# Tuning an antibody against an archaeal ribosomal subunit interface protein

The starting design is an antibody Fv whose heavy and light chains sit across helices, a strand and a loop of the target, a ribosomal subunit interface protein from Archaea.

Target: MPEEPLNDTLELGGSIVLSGFRAIDGASMVILKKVIGNYVKKMSERAEKFEQLALTVKSVHENENSKKFELNAKLVDNGKVFNSEFVDKNIFVAVDSALKKLESERFK

Starting design: VH: QVQLQESGPGLVKPSQTLSLTCSFSGFSLSAALTAVGWIRQPSGKGLEWLAHIWWNDNTRYNPSLKSRLTISKDTSKNQVSLKITSVTAADTAVYFCAHEKLGDGIIDYWGQGTLVTVSS VL: DIQMTQSTSSLSASVGDRVTITCRASQSIIGELNWYQQKPGKAVKLLIYYASKLQSGVPSRFSGSGSGTDYTLTISSLQQEDFATYFCQQSLRLPYTFGQGTKLEIK

Predicted starting complex, target first:
Amino acid sequence: MPEEPLNDTLELGGSIVLSGFRAIDGASMVILKKVIGNYVKKMSERAEKFEQLALTVKSVHENENSKKFELNAKLVDNGKVFNSEFVDKNIFVAVDSALKKLESERFK
Amino acid sequence: QVQLQESGPGLVKPSQTLSLTCSFSGFSLSAALTAVGWIRQPSGKGLEWLAHIWWNDNTRYNPSLKSRLTISKDTSKNQVSLKITSVTAADTAVYFCAHEKLGDGIIDYWGQGTLVTVSS
Amino acid sequence: DIQMTQSTSSLSASVGDRVTITCRASQSIIGELNWYQQKPGKAVKLLIYYASKLQSGVPSRFSGSGSGTDYTLTISSLQQEDFATYFCQQSLRLPYTFGQGTKLEIK
């Protein structure tokens, strides 16, 4: 059984978990946290029981001409799991789009 | 106008359970991203984070004390409680409750603190 | 856990002085650093968040700077009411951890 965190994850409280964001610079992280927080507020107002939001980013085709971010998002709402995925060269677009899709998947 | 006020027993005997209550006003613990936490300070020493509870009932505990801590909330009374089991003299400290608004670990409002002494 | 170190436990200065208090993290915290002021008998007060952002209602003589592992709090012109203990705190990951404090004594 694990007795401590096993990954390089960031926890923002309220079980909002970010994985793979260590390479993102601090200025970008401030902006990303605001974007994520706004989606959490919107989704929490409509959720049955907002339990978790998890975002995972990884780089795809890491070279000078094709570096992209694959963003996977997961929402747990009253035991129900919803997922989204988005790929973009711009981390802000990848996060915003993955969260927008996640919101649409849960609340449509 | 956020205000937090701690209340506690003042004196607790070793091996007993310490119970603390935080009463607050100026915010609702049902609002998204909102959290209340507990921090303590032994005399002449630094601050030690103990626990947080978030609007969505998520809880987190300092690993060094996790098996002894229980945090809970009563949203209708605007209260958060902390229990610490099996206390020793090392648990003698001033206990603060505090507010976090943005889910990012920034503790923007604190209570005045309440002293708890563990003594026979 | 991320350890926070304030190498100076006590510092004496006069009203009007420029005071700098330092804080070091055991690993990079990428600007996730907050500063607090503690006075006896009063609630702890947030001064600076995200290393350099001034909390509402805090006098502009307070400022913060730093990056990576090294951070500073500066009081540009020390006032009588600034007698207090100052703590840094990292908010990058749980458990949140604090420096041991720097007590500022005014001559």
């Amino acid at each position: 059984m694990p007795e401590e965190p096993l990954n390089d994850t960031l926890e923002l409280g309220g079980s909002i978990v970010l994985s793979g964001f260590r390479a993102i610079d601090g200025a970008s992280m401030v902006i990303l946290k605001k974007v994520i927080g706004n989606y959490v507020k919107k989704m929490s107002e409509r959720a049955e029981k907002f339990e978790q939001l998890a975002l995972t980013v990884k780089s795809v085709h890491e070279n000078e001409n094709s570096k992209k971010f694959e963003l996977n998002a997961k929402l747990v709402d009253n035991g129900k799991v919803f997922n989204s995925e988005f790929v973009d060269k711009n981390i802000f677009v990848a996060v915003d789009s993955a969260l927008k899709k996640l919101e649409s998947e849960r609340f449509k | 106008q956020v205000q937090l006020q701690e209340s506690g027993p003042g004196l607790v005997k070793p091996s007993q359970t310490l119970s603390l209550t935080c009463s607050f006003s100026g915010f609702s613990l049902s609002a998204a991203l909102t959290a209340v936490g507990w921090i303590r300070q032994p005399s002449g020493k630094g601050l030690e984070w103990l626990a947080h509870i978030w609007w969505n009932d998520n809880t987190r505990y300092n690993p060094s004390l996790k098996s002894r801590l229980t945090i809970s909330k009563d949203t209708s009374k605007n209260q958060v409680s902390l229990k610490i089991t099996s206390v020793t003299a090392a648990d003698t400290a001033v206990y603060f409750c505090a507010h976090e608004k943005l889910g990012d670990g920034i503790i923007d409002y604190w209570g005045q603190g309440t002293l708890v002494t563990v003594s026979s | 856990d991320i350890q926070m170190t304030q190498s100076t436990s006590s510092l004496s200065a006069s009203v009007g002085d420029r005071v700098t208090i330092t804080c070091r993290a055991s690993q990079s915290i990428i600007g996730e650093l907050n500063w607090y002021q503690q006075k006896p008998g009063k609630a702890v007060k947030l001064l600076i968040y995200y290393a350099s952002k001034l909390q509402s209602g805090v006098p502009s003589r307070f400022s913060g700077s730093g990056s990576g592992t090294d951070y500073t709090l500066t009081i540009s012109s020390l006032q009588q009411e600034d007698f207090a203990t100052y703590f840094c705190q990292q908010s990058l990951r749980l458990p949140y951890t604090f420096g041991q404090g720097t007590k500022l004594e005014i001559k």

Numbering runs sequentially along each chain. Heavy Trp54, Trp55, Asn56 and Asn58 of CDR-H2 gather around the target's Gly13–Gly14 loop, while heavy Ala32 and Leu33 lean on a helix at target Lys41. Light Tyr50 meets target Val30, and light Leu92 meets target Leu10. Salt bridges join heavy Arg60 to target Glu11 and light Glu32 to target Lys33.

All structures here, and all verdicts on whether binding rises, falls or holds, are computed rather than measured.

## Heavy W55V, N56F and N58A

Do heavy W55V, N56F and N58A hold the target more firmly than the starting design does?

Result: No, far less firmly, by prediction. Originally, heavy Trp55 lies against target Gly14, Val40 and Phe50 and hydrogen-bonds to Ser44. Heavy Asn56 bonds to the target backbone at Gly14 and Phe50, and heavy Asn58 touches that glycine. The replacement side chains cannot hydrogen-bond, which may matter, but the design has no reliable pose to inspect.

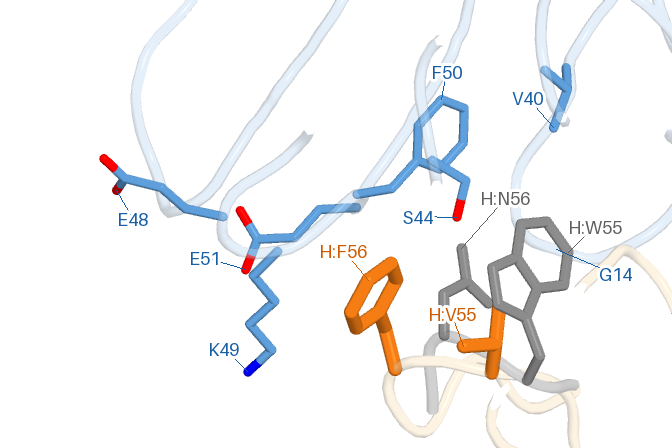
Heavy N56F and W55V are laid onto the earlier pose near target Gly14, Val40, Ser44 and Phe50, with old side chains gray, new ones orange and target residues blue. Dashes in these pictures mark polar contacts in a single prediction; the text counts only contacts that most of the models share.

## Heavy N56H and N58S, light E32S

Are heavy N56H and N58S with light E32S favourable or unfavourable for binding?

Result: Strongly unfavourable, as modelled. The mutations replace both heavy-chain asparagines at target Gly14 and remove the charge that pairs with target Lys33. The antibody cannot be placed with confidence, and no single mutation can be blamed.

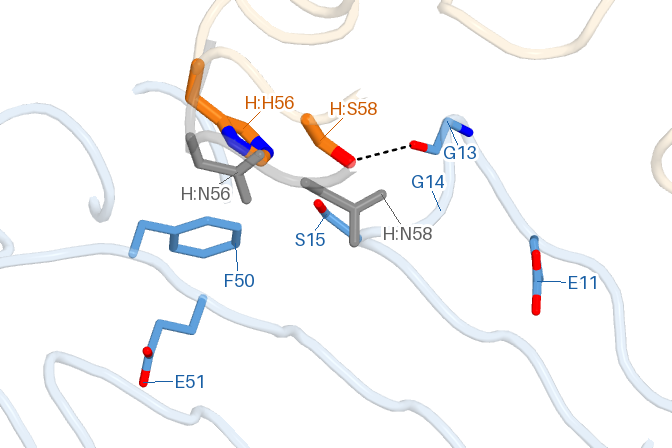
Heavy N56H and N58S appear with target Gly14, Ser15 and Phe50.

## Heavy N58R and G103L, light G31L

Suppose we introduce heavy N58R and G103L with light G31L. What happens to binding?

Result: Predicted binding increases. Heavy Arg58 keeps the contact with target Gly14 and adds Ser15. Heavy Gly103 only grazes the target, whereas leucine settles against target Leu12 and Ile16. Light Leu31 reaches target Gly26 from a position that had no steady partner. Added nonpolar contact plausibly helps, though the mutations are not tested separately. All three carry forward.

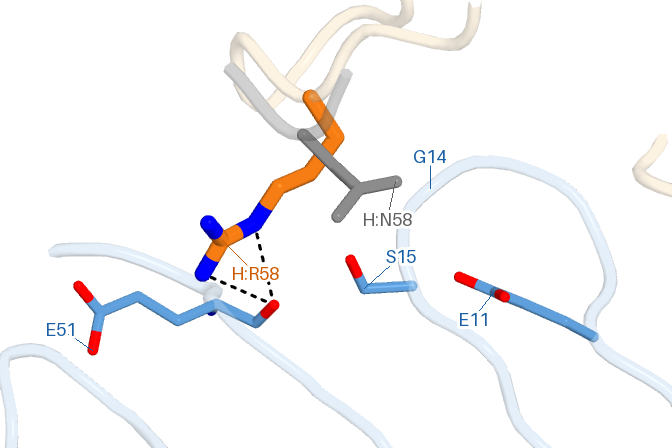
Heavy N58R appears with target Gly14, Ser15 and Glu51.

## Heavy W55Y

Does heavy W55Y give a firmer hold than the best design so far?

Result: No, the predicted hold is much weaker. Heavy Trp55 fits against target Val40, Ser44 and Phe50 and hydrogen-bonds to the serine. Tyrosine yields no trustworthy pose. Although also aromatic and able to donate a hydrogen bond, it probably cannot match tryptophan's size and geometry.

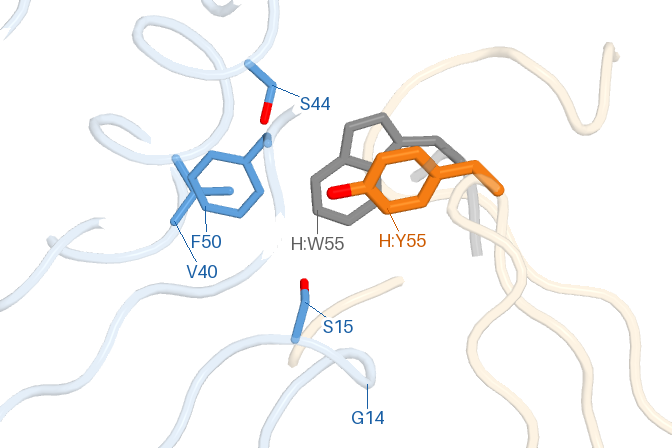
Heavy W55Y appears with target Val40, Ser44 and Phe50.

## Heavy L102V

Is heavy L102V favourable or unfavourable?

Result: Favourable, by prediction. Heavy Leu102 has no stable partner, but valine rests on target Gly13. Heavy Leu103 gains a backbone-to-backbone hydrogen bond with target Leu12, and light Glu32 reaches target Leu10, although heavy Trp55 loses its packing against target Ser44. The shorter, branched side chain may help CDR-H3 settle. Valine is kept.

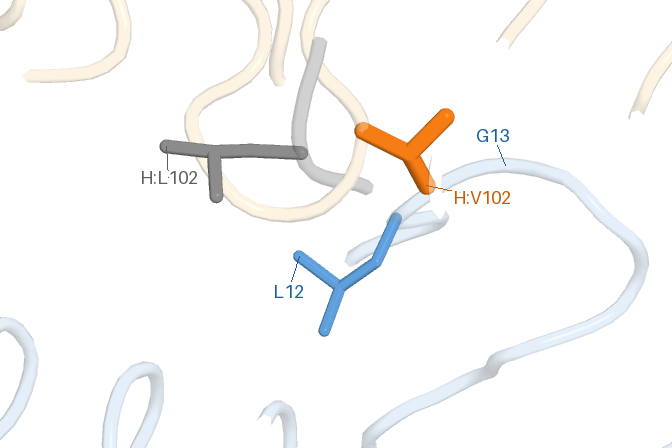
Heavy L102V appears with target Leu12 and Gly13, the old binder laid onto the new pose.

## Heavy R60N

What happens to binding if we introduce heavy R60N?

Result: Computed binding stays about level. The salt bridge to target Glu11 gives way to packing and a backbone hydrogen bond at target Gly13. The pose shifts and neighbouring CDR-H2 contacts rearrange, so gains may offset losses. Arginine stays.

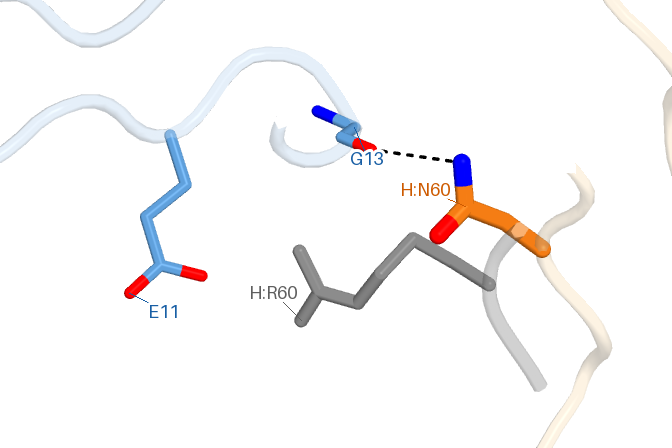
Heavy R60N appears with target Glu11 and Gly13.

## Heavy W54N, light R93K and L94K

Is the target bound more firmly with heavy W54N and light R93K and L94K?

Result: No, less firmly in the model. Heavy Asn54 trades tryptophan's packing on the target glycines for hydrogen bonds to target Gly13 and Ser15. Light Lys93 loses arginine's bond to the backbone of target Thr9, while light position 94 remains marginal. Heavy Leu103 also loses its backbone bond to target Leu12. The new polar contacts apparently fail to compensate, and the mutations are dropped.

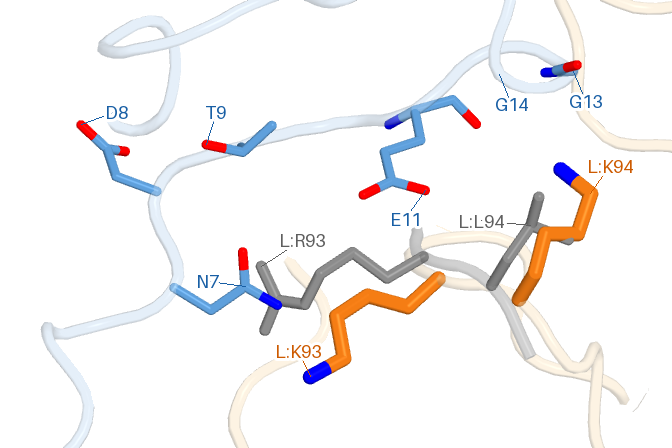
Light R93K and L94K appear with target Thr9, Glu11 and Gly13.

## Heavy L33H, R60Y and L103I

Do heavy L33H, R60Y and L103I work for or against binding?

Result: Against it, by prediction. Heavy His33 keeps leucine's helix contacts and adds a bond to the backbone of target Gly37. However, heavy Tyr60 forfeits the salt bridge, and heavy Ile103 leaves target Leu12, Ile16 and Ile36 for Lys33 and Gly37. Heavy Trp55 also loses its bond to target Ser44 and its contact with Phe50. Any of these losses could contribute, and the design is set aside.

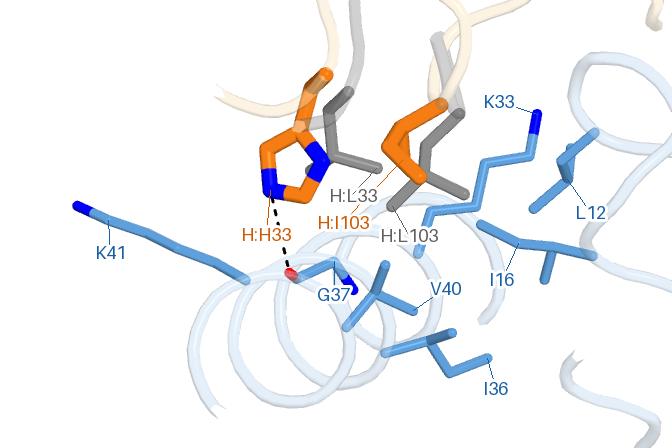
Heavy L103I and L33H appear with target Leu12, Ile16, Lys33, Gly37 and Lys41.

## Heavy W54L

Say we make heavy W54L. How does binding respond?

Result: Modelled binding increases. Tryptophan covers target Gly13 and Gly14, while leucine touches only Gly13. Heavy His52 now packs against that glycine and bonds to its backbone. Heavy Asn56 switches a hydrogen bond from target Gly14 to Ser15, and heavy Arg58 leaves both. A smaller nonpolar side chain may let its neighbours fit the loop better. Leucine carries forward.

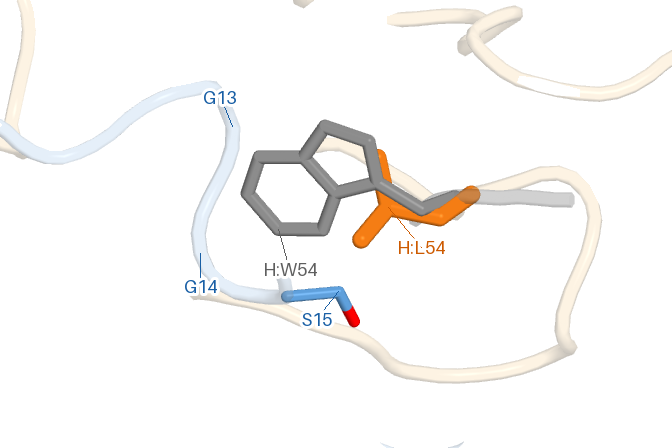
Heavy W54L appears with target Gly13, Gly14 and Ser15.

## Heavy A32L, R60H and L103Y

Do heavy A32L, R60H and L103Y grip more firmly than the best design so far?

Result: No, the predicted grip is far weaker. Heavy Leu32 adds target Glu45 to its Lys41 contact, and heavy Tyr103 keeps target Gly37 while bonding to the backbone of Lys33 and Lys34. Yet heavy His60 loses the salt bridge, heavy Leu33 leaves target Lys41, and heavy Trp55 loses its bond to target Ser44. Extra bulk against the helix may unseat existing contacts.

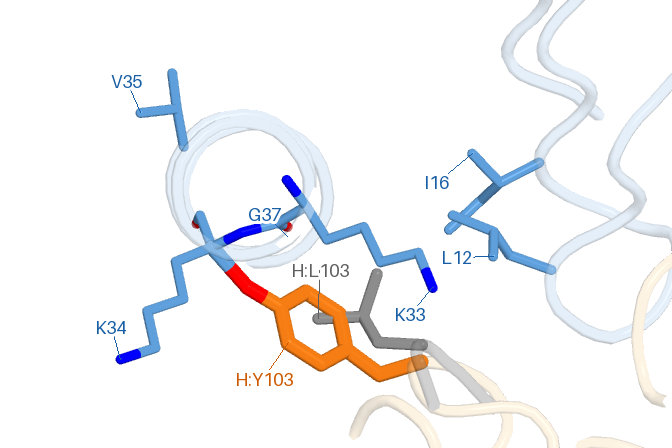
Heavy L103Y appears with target Lys33, Lys34 and Gly37.

## Light L92V

Would you call light L92V favourable or unfavourable?

Result: Neither; the prediction looks neutral. Valine gives up packing against target Leu10 but preserves the main-chain hydrogen bond with target Glu11, suggesting that this packing is dispensable. Leucine stays.

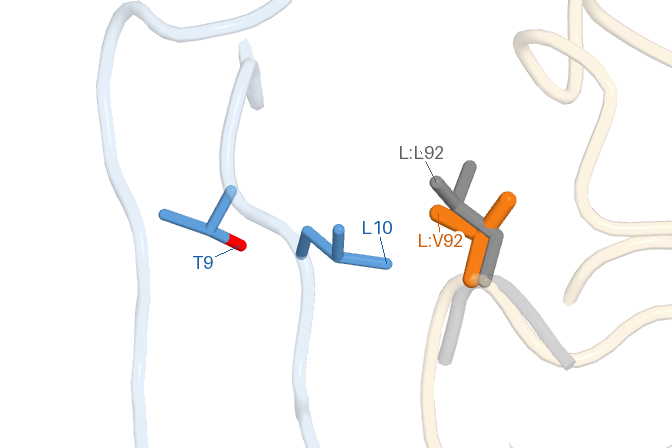
Light L92V appears with target Thr9 and Leu10.

## Light I30L

What becomes of binding with light I30L?

Result: Predicted binding stays put. Isoleucine and leucine, alike in size and chemistry, both lie against target Arg22. The mutation is not kept.

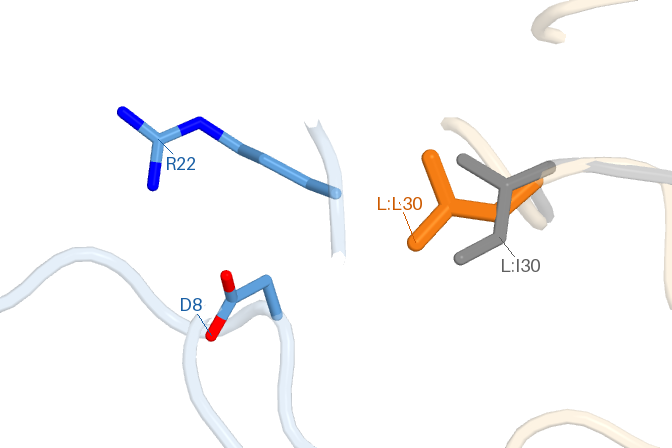
Light I30L appears with target Asp8 and Arg22.

## Heavy A31T

Does heavy A31T leave the target more firmly bound?

Result: No, about as firmly, as computed. Neither alanine nor threonine makes lasting contact with the target. Heavy Arg58 loses contact with target Glu51 at no evident cost. Alanine stays.

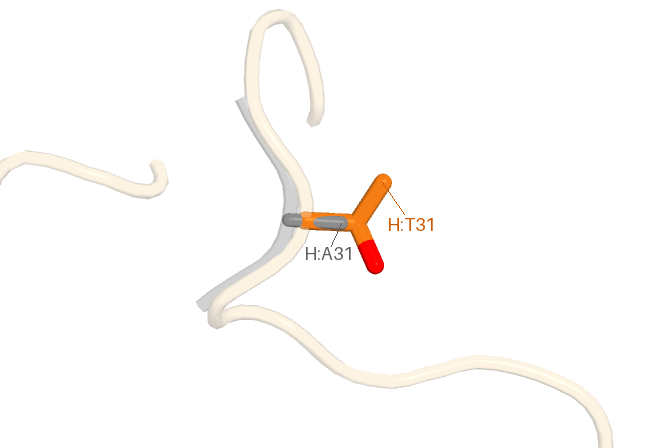
Heavy A31T appears with no target residue close enough to draw.

## Light I30M

Does light I30M help or hinder binding?

Result: Neither, by prediction. Flexible methionine meets target Arg22 as isoleucine does, so this site seems tolerant of different nonpolar shapes. Isoleucine stays.

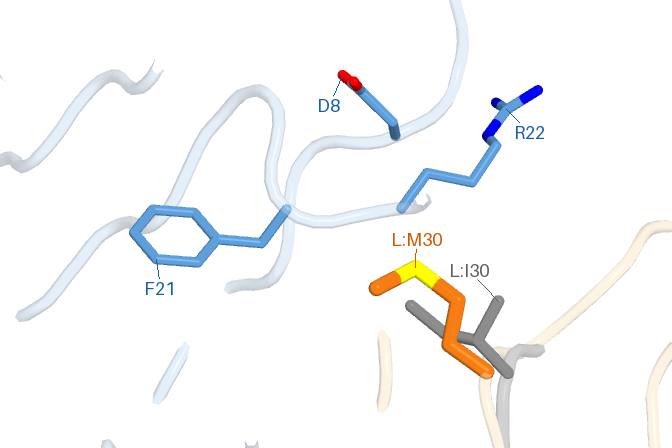
Light I30M appears with target Asp8, Phe21 and Arg22.

## Heavy R58Y, light K53M and L94S

If we combine heavy R58Y with light K53M and L94S, what happens to binding?

Result: Expected binding hardly changes. Heavy Tyr58 exchanges target Glu51 for Gly14 and Ser15, and light Met53 loses lysine's contact with target Val30. Light Ser94 gives up target Gly13 but adds a side-chain hydrogen bond to Glu11. These trades may cancel, and none is kept.

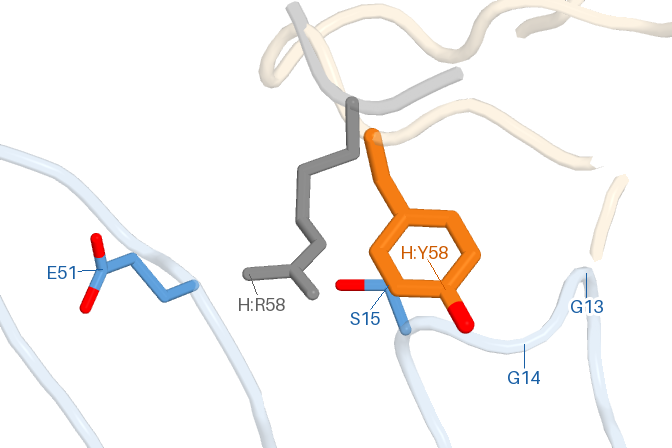
Heavy R58Y appears with target Gly14, Ser15 and Glu51.

## What this target wants

The best design overall carries heavy W54L, N58R, L102V and G103L with light G31L, and is predicted to bind far better than the start.

Its sequence: VH: QVQLQESGPGLVKPSQTLSLTCSFSGFSLSAALTAVGWIRQPSGKGLEWLAHILWNDRTRYNPSLKSRLTISKDTSKNQVSLKITSVTAADTAVYFCAHEKVLDGIIDYWGQGTLVTVSS VL: DIQMTQSTSSLSASVGDRVTITCRASQSIILELNWYQQKPGKAVKLLIYYASKLQSGVPSRFSGSGSGTDYTLTISSLQQEDFATYFCQQSLRLPYTFGQGTKLEIK

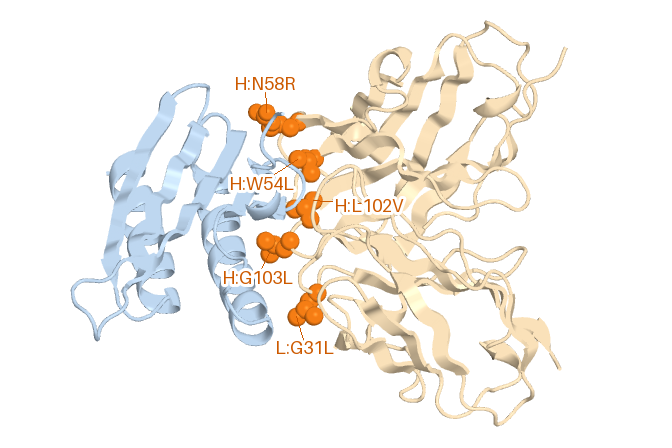
The whole final complex shows the target in pale blue and the binder in pale orange, with side chains that differ from the start as orange spheres.

The predictions favor keeping heavy Trp55 against target Val40, Ser44 and Phe50, where even tyrosine is a poor substitute. At target Gly13 they favor modest nonpolar side chains, heavy Leu54 and Val102, each supported by a single mutation. Glycine leaves its backbone accessible, and polar heavy His52 bonds there, while heavy Asn56 bonds to target Ser15 and the Phe50 backbone.

Leucines at heavy 33 and 103 cover the helix around target Gly37, and acidic light Glu32 pairs with target Lys33, though these positions are changed only in combinations. Light residues 92 to 94 hold the target's Leu6–Glu11 stretch largely through hydrogen bonds involving backbone. Light 30 and 92 and heavy 31 tolerate the conservative changes tried, and heavy Arg60 can trade its salt bridge for asparagine's contacts.

The predictions argue against replacing heavy Trp55 and, less certainly, against replacing heavy Asn56 or crowding the helix with larger residues. They also caution against adding hydrogen bonds at the expense of a fit that is already in place.